The binder covered a surface of a putative bacterial transcriptional regulator of the IclR family, made up of an exposed strand edge, flanking charged residues and a neighbouring hydrophobic patch rich in proline and valine.

Target sequence: MEKKNQGIQSVEQAFDIIDFFADQKQAISLSDAAEQLEMSKSKLHKYLASLLRVGVVVQDESGNYLHGSKLLELGAKILGRTDIVQTCEPFLHALRQSSQQAAALAVWTTQGPMIVRFLDHPSPVSVNFKIGFYAPVTSSAVGRCFAANLPTSAYESLAKKELNDGSQQWHAFTESCEQIKADFVSVREEVNPVIPGAKAVAAPIFDAVGEMTASIILIGFDSAQPIEQTHLDLISSAAQDISKQLGYLTD

Starting minibinder, 69 residues: MSREEALEKFLKKLLRFAKKELGDDAEIKVRNLYYNKIENSLDFDAEVYFKDPKGEDKMTDFEVRLRFN

Predicted starting complex, target first:
């Protein structure tokens, strides 16, 4: 007997499969994918037939599968139409120029902070997040920035997994979140395990109802100077100006 | 300095950071290496392999641009 409001299991399964292929760096065989997904080959093949038809996956010359362009196309439409990306764009360019550092924009997802915009700074060496990169919650400037300003229920599961349920580490993390909230910026001079040798600062962006909706980030690799007060002042001022444009009122 | 020497110098520096921050068994691989005429740079993905505290294999990757100007 069918349950009401249960959703459609095949849709949920399809997105598990889509997520799997989005994580693959190289084309993978039906057999290897089925093994890793713990599915029969025949069942997976039926899902792949549909995903091929709609362009979410493609096959190479050897018949192996990899992600196609469909999810990128949908993501680009959403990113191109989101108010936060358009609002932040001129501020990211200004920050990059004035700080001489790379600048990025992140949004919160069910898997934590995700980089959705990255502006490289033309220096002899630059290191860049990939669009779609998920930063850790507890060990990145942007992750801690979100944790300081989101309800605990939004990040607790992810954070506890990262800390292996260590109680001392959890206490230190929550104490740092209290400081970040008071300071309106998050600084992480030790980057581990994001990009070795990089240092970052992040600041929160609030919308008209006072909820954190995004974070901007400045990042540099092996800079001769650590993150300085001028970087903190620049990103804090930019975040406040962006929030004001979104309707956030501080008085 | 040649392009190959610049790449080698950067990889040695990155490996030093990776071992300091992620452990002595950290390793680096380069993927998708090409010369970018527009930027006058070597562009590539750096893949950093390491073990987490439980001994499980982990990888982080990012893009690198080495400019020659």
């Amino acid at each position: 007997m069918e349950k009401k409001n249960q959703g459609i299991q095949s849709v949920e399964q399809a997105f598990d499969i889509i997520d799997f292929f989005a994580d693959q760096k190289q084309a993978i065989s039906l057999s290897d994918a089925a093994e890793q997904l713990e599915m029969s080959k025949s069942k997976l093949h039926k899902y792949l037939a549909s995903l091929l038809r709609v362009g979410v996956v493609v096959q190479d010359e050897s018949g192996n599968y990899l992600h196609g362009s469909k999810l990128l196309e949908l993501g680009a439409k959403i990113l191109g139409r989101t108010d936060i990306v358009q609002t932040c764009e001129p501020f990211l360019h200004a920050l990059r120029q004035s700080s001489q550092q790379a600048a990025a924009l992140a949004v919160w997802t069910t898997q934590g902070p995700m980089i959705v915009r990255f502006l490289d700074h033309p220096s002899p060496v630059s290191v860049n997040f990939k669009i779609g990169f998920y930063a850790p919650v507890t060990s990145s400037a942007v992750g801690r920035c979100f944790a300081a300003n989101l309800p605990t229920s939004a990040y607790e599961s992810l954070a506890k997994k990262e800390l292996n349920d260590g109680s001392q580490q959890w206490h230190a993390f929550t104490e740092s979140c209290e400081q970040i909230k008071a300071d309106f910026v998050s600084v992480r001079e030790e980057v581990n395990p994001v990009i070795p040798g990089a240092k970052a600062v992040a600041a929160p962006i609030f919308d008209a109802v006072g909820e954190m909706t995004a974070s901007i980030i400045l990042i540099g690799f092996d800079s001769a100077q650590p993150i300085e007060q001028t970087h903190l002042d620049l990103i804090s001022s930019a975040a406040q100006d962006i929030s004001k444009q979104l309707g956030y009122l501080t008085d | 300095m040649s392009r190959e020497e610049a790449l080698e110098k950067f990889l040695k520096k990155l490996l030093r950071f990776a071992k300091k921050e992620l452990g002595d068994d950290a390793e680096i691989k380069v993927r998708n290496l090409y010369y970018n005429k527009i930027e006058n740079s070597l562009d590539f993905d750096a893949e950093v392999y390491f073990k987490d505290p439980k001994g499980e294999d982990k990888m982080t990757d990012f893009e690198v641009r080495l400019r020659f100007n």

Binder strand 4 paired with the target backbone at P124, S126 and N128, with salt bridges to target D120 and K130 on either side. Binder helix 1 lay across target P193, P196 and F221. All structures and binding effects described here were computed, and none should be taken as an experimental result.

Each step altered the parent sequence, meaning the best design up to that point.

## Step 1: L22M/E63D/L66E

In binder helix 1, L22 rested against target P193. On strand 4, E63 paired with target N128 and touched K130, while L66 grazed target P124 and V125.

The substitutions were predicted to destabilize the complex severely, and the parent was kept. No reliable binding pose emerged. A charge beside a nonpolar valine may have been costly, but this step could not separate the three changes.

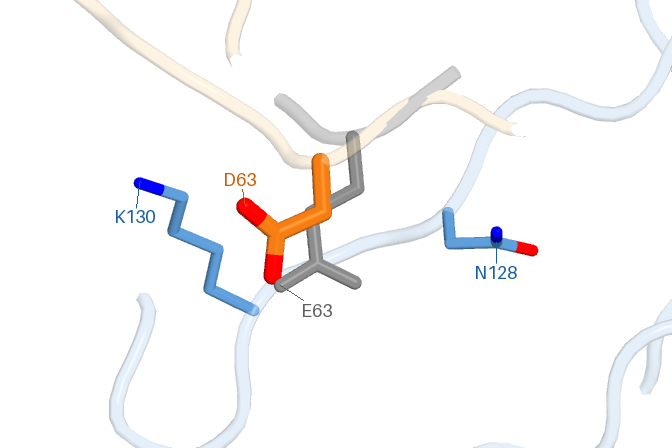
E63D overlaid on the parent's pose near target N128 and K130, with the old side chain gray, the new one orange and target residues blue. Throughout, dashed lines are the polar contacts of just the one model drawn; only those that persist from model to model count as bonds in the text.

## Step 2: T60M

T60, on binder strand 4, formed a hydrogen bond to the backbone of target V194.

Predicted binding was sharply reduced, so threonine stayed. The variant could not be placed with confidence. Methionine lacks a hydroxyl, and this parent may have depended on a polar anchor to that target loop.

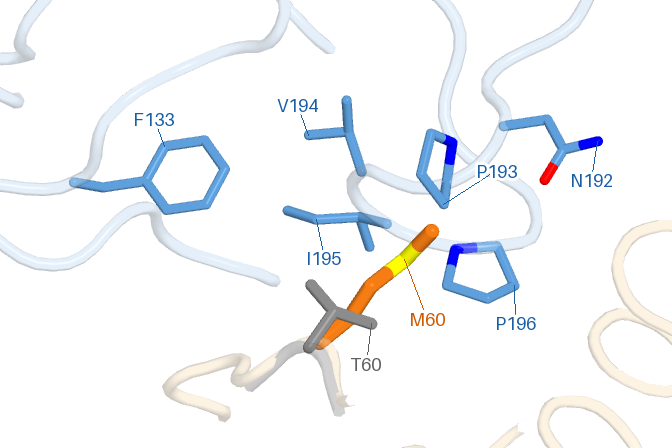
T60M overlaid on the parent's pose, beside target F133 and the loop from N192 to P196.

## Step 3: K13H/F62I

Binder K13, in helix 1, made a salt bridge with target D222. F62, on strand 4, nestled among target V127, I195 and P196.

The pair was predicted to be highly damaging and was dropped. No dependable pose remained. A mostly neutral histidine would weaken the salt bridge, and isoleucine would fill less space than a ring, so either could have been responsible.

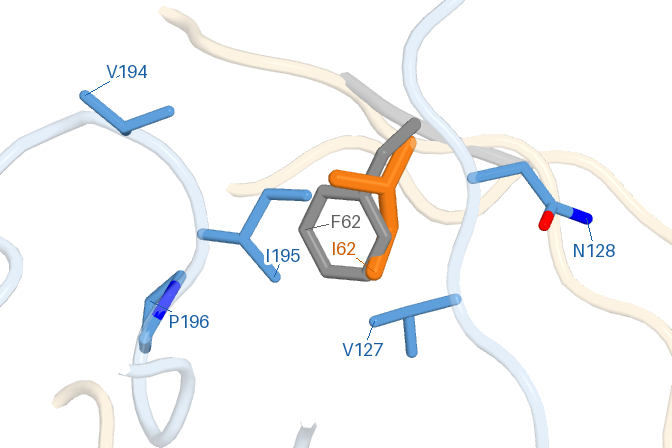
F62I superimposed on the parent's pose, among target V127, I195 and P196.

## Step 4: L22V/R65N/R67Y

Binder L22 touched target P193, while R65 and R67 on strand 4 both formed salt bridges with target D120. R67 also lay against target P122 and P124 and hydrogen-bonded to S123 and S126.

Predicted binding was greatly reduced, and the parent stood. The variant had no convincing pose. Removing both positive partners of target D120 was a plausible cause, although the shorter valine could have contributed.

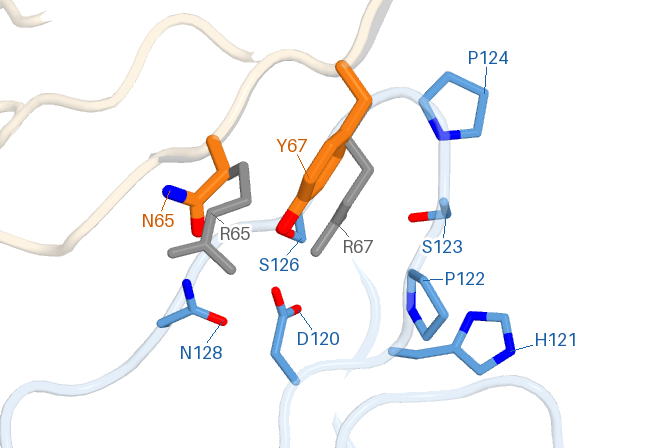
R67Y and R65N overlaid on the parent's pose, near target D120, P124 and S126.

## Step 5: F17Y/E21D/E63L

In binder helix 1, F17 contacted target P196, G197, F221 and D222, and E21 touched P196 while hydrogen-bonding to the G197 backbone. Binder E63 paired with target N128 and leaned on K130.

This combination was predicted to stabilize the complex and became the parent sequence. Y17 stayed against target P196, G197 and F221. The shorter D21 kept the G197 bond and now touched target V191, while L63 preserved its predecessor's contacts, as backbone pairing does not require a particular side chain. The helix may have fitted the loop better, but no single substitution could be credited.

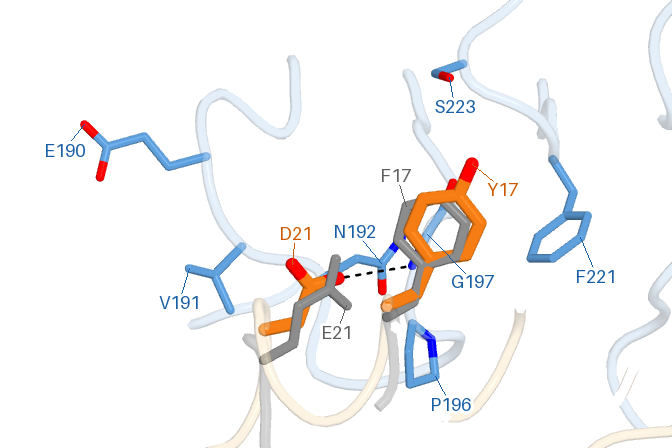
F17Y and E21D with target V191, P196, G197 and F221.

## Step 6: L14Y

L14, in binder helix 1, sat against target F221.

Tyrosine was predicted to be damaging, and the parent was retained. Y14 only brushed target P196 and F221, suggesting that the larger ring did not settle well among this parent's side chains.

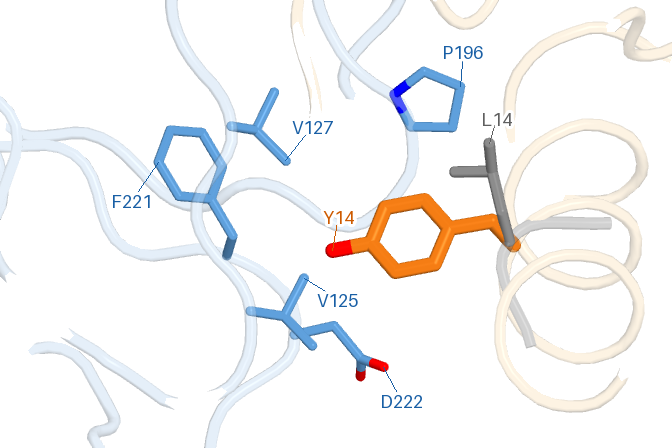
L14Y near target P196 and F221.

## Step 7: L14Y/F62H

Binder L14, the neighbour of target F221, was replaced again, this time with F62, which contacted target V127, I195 and P196, also changed.

Predicted binding was improved, and both substitutions were carried forward. Y14 now pressed against target P196 and F221. H62 contacted target V127, F129, F133 and I195 and hydrogen-bonded to the V194 backbone, while binder T60 lost its bond there. Binder F10 and V64 also reached target V127.

Since only F62H distinguished this variant from step 6, histidine accounted for the turnaround, at least alongside Y14. Its smaller, polar ring may have anchored the loop while leaving room for the tyrosine.

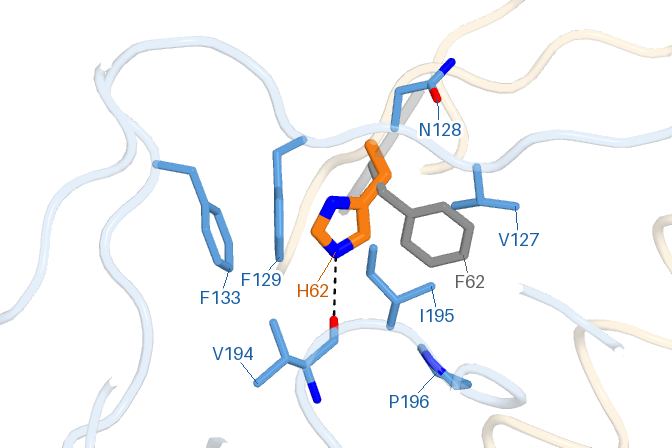
F62H among target V127, F129, F133, V194 and I195.

## Step 8: T60M

In the new parent, binder T60 made only glancing contact with target F133 and V194.

Methionine was predicted to be tolerated, with binding essentially unchanged, and was not adopted. M60 rested on target V194. The contrast with step 2 suggested that the threonine hydroxyl became dispensable once H62 supplied the hydrogen bond.

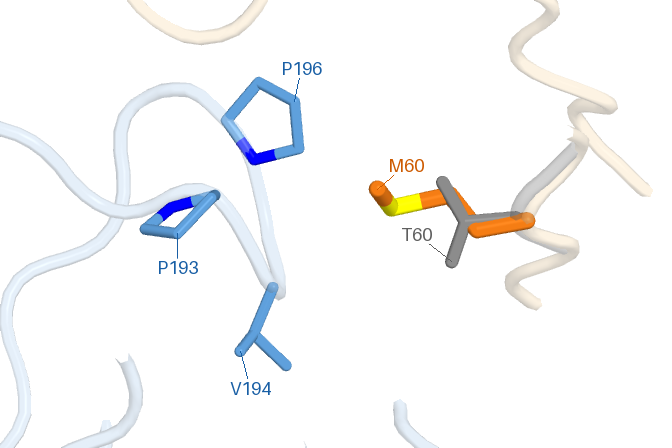
T60M near target P193, V194 and P196, with the parent overlaid on the variant's pose.

## Step 9: A18I/L63I/R67Y

Binder A18, in helix 1, touched target P196, and L63 paired with target N128. R67 held its salt bridge to target D120 and hydrogen bonds to S123 and S126.

The set was predicted to destabilize the complex strongly and was discarded. I18 still met target P196, and I63 kept its pairing and touched target K130. Y67 retained packing and backbone pairing but lost the salt bridge and the bonds to S123 and S126. Binder F10, Y17 and H62 also lost touch with target V127, D222 and F129, respectively. Losing arginine's polar network would fit step 4 too, though R67Y was never tested alone.

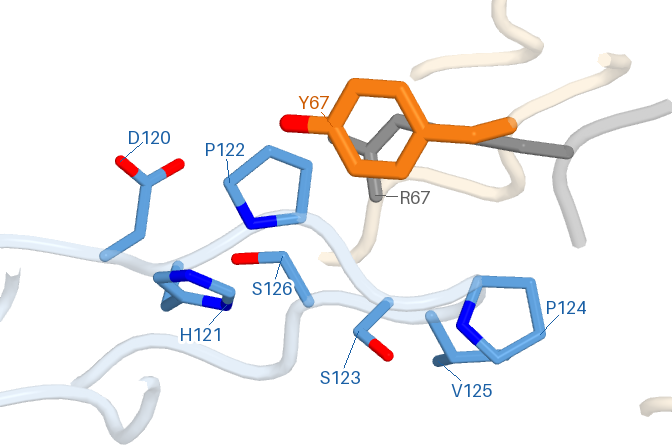
R67Y with target D120, P122, S123, P124 and S126.

## Step 10: L22I

Binder L22, in helix 1, lay against target P193.

The substitution was predicted to be advantageous and entered the parent sequence. I22 reached both P193 and P196 of the target. Binder K20 gained a hydrogen bond to the target E190 backbone, and L63 gained further backbone bonding to target N128. Branching closer to the main chain probably suited the proline-rich surface.

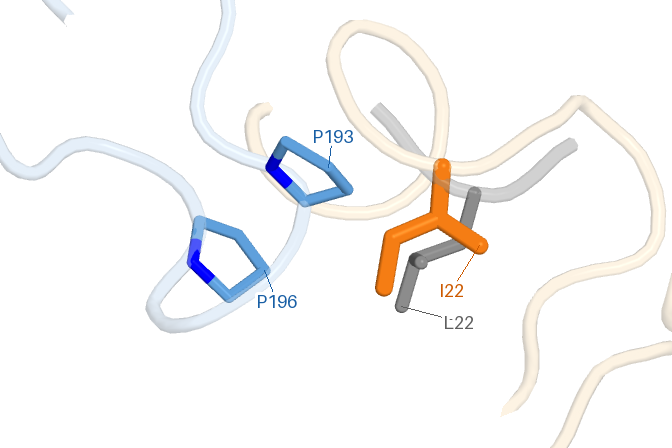
L22I beside target P193 and P196.

## Step 11: H62F

This step restored the original phenylalanine at binder position 62, where histidine contacted target V127, F129, F133 and I195 and bonded to the V194 backbone.

Predicted binding was steeply reduced, so histidine remained. F62 kept only target V127 and I195. Binder F10 and V64 lost contact with V127, and K20 lost its bond to target E190. Phenylalanine could not replace histidine's hydrogen bond, which probably helped to position the wider interface.

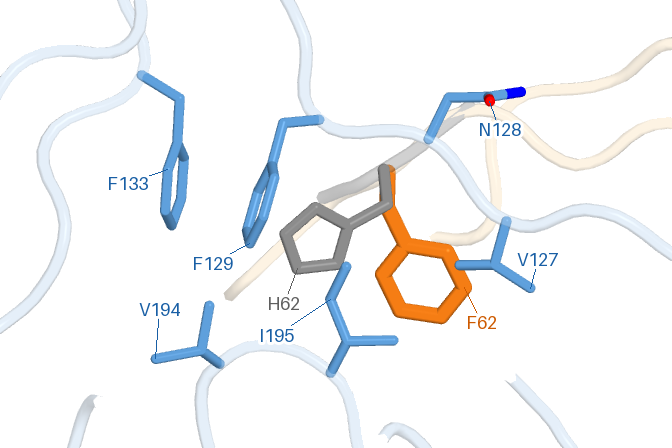
H62F among target V127, F129, F133, V194 and I195.

## Step 12: I22Y/D61S/L63S

Binder I22 covered target P193 and P196. On strand 4, D61 formed a salt bridge with target K130, and L63 paired with target N128.

Together the changes were predicted to be very damaging, and none was kept. With no trustworthy pose, the cause stayed uncertain. Tyrosine may have crowded the prolines, while the serines removed a charge and may have weakened the strand.

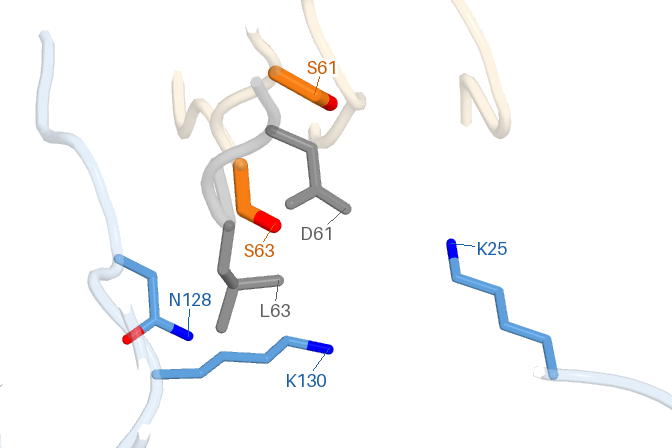
L63S and D61S near target K25, N128 and K130.

## Step 13: Y17S/K20Y/D45E

Binder Y17 lay over target P196, G197 and F221 and hydrogen-bonded to D222, while K20 bonded to the target E190 backbone. D45, on binder strand 3, made salt bridges with target K25 and K130.

These substitutions were predicted to destabilize the complex greatly, leaving the parent in place. The binder shifted, and S17 made no lasting target contact. Y20 met target P196 and F221, bonding to the latter's backbone, and E45 kept only the K130 bridge. Binder R31 came near the like-charged target K130, while F10 and K13 lost packing. Y20 apparently could not make up for the ring lost at position 17, though the changes were not separated.

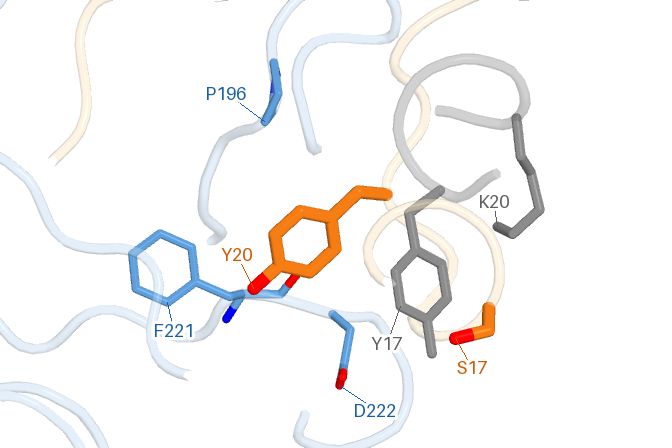
K20Y and Y17S near target P196, F221 and D222, with the parent overlaid on the variant's pose.

## Step 14: A18M/D61W/L63M

Binder A18 touched target P196, D61 formed a salt bridge with target K130, and L63 bonded to target N128 through its backbone.

Predicted binding was drastically reduced, and the variant was set aside. No credible pose was found. Added bulk at position 18 echoed step 9, and loss of the D61 charge echoed step 12, but neither cause was isolated.

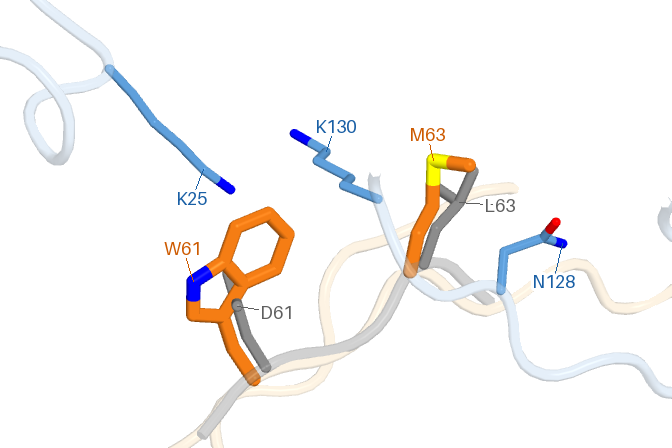
L63M and D61W near target K25, N128 and K130.

## Step 15: L66E

L66, on binder strand 4, rested against target V125.

Glutamate was predicted to be severely damaging, so leucine stayed. The binder could no longer be placed reliably, perhaps because a charge in this nonpolar spot disturbed the interface or its own fold. L66E might therefore have been enough to explain step 1, although that parent differed.

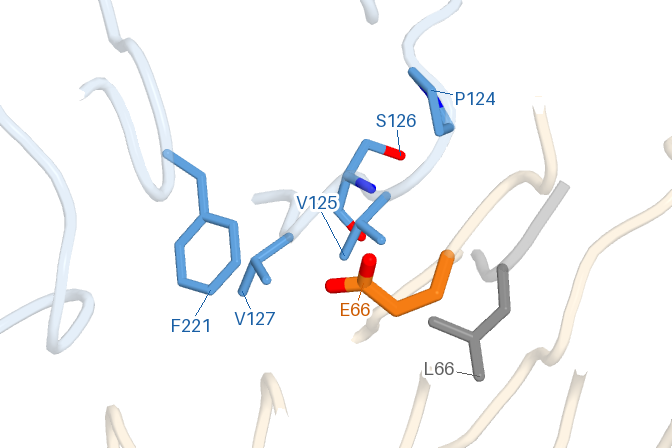
L66E overlaid on the parent's pose, near target P124, V125 and F221.

## What the predictions favored

The best design came from step 10 and carried L14Y/F17Y/E21D/L22I/F62H/E63L. Its predicted binding was greatly improved over the start, and its interface was modelled with confidence.

Final sequence: MSREEALEKFLKKYLRYAKKDIGDDAEIKVRNLYYNKIENSLDFDAEVYFKDPKGEDKMTDHLVRLRFN

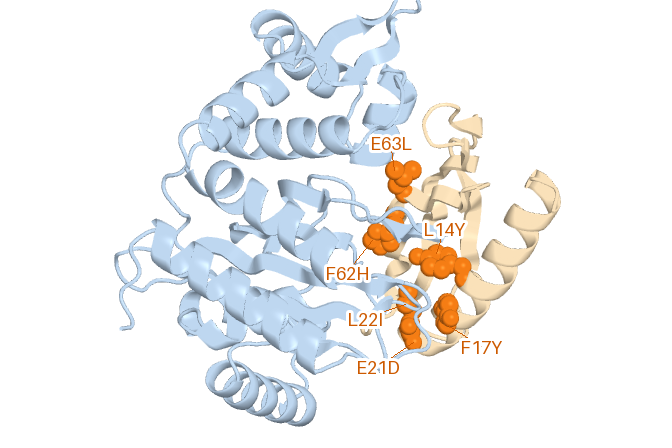
The final complex, with the target pale blue, the binder pale orange and side chains that differ from the start as orange spheres.

Along binder strand 4, the predictions favored backbone pairing with target P124, S126 and N128, supported by complementary side chains: arginines at 65 and 67 for target D120, a nonpolar residue at 66 for target V125, and acids at 61 and nearby 45 for target K130. Alongside Y14, position 62 favored histidine, which combined packing with a hydrogen bond to the target V194 backbone.

In binder helix 1, the favored design placed aromatic rings at 10, 14 and 17 against the hydrophobic patch, with a small residue at 18 and isoleucine at 22 over the target prolines. Binder K13, K20 and D21 supplied polar contacts around them.

The predictions argued against glutamate at 66, tyrosine at 14 with phenylalanine at 62, and leaving target V194 without a hydrogen-bond partner. Less certainly, since these changes came only in combinations, they also disfavored removing salt bridges, enlarging position 18 and losing the ring at 17.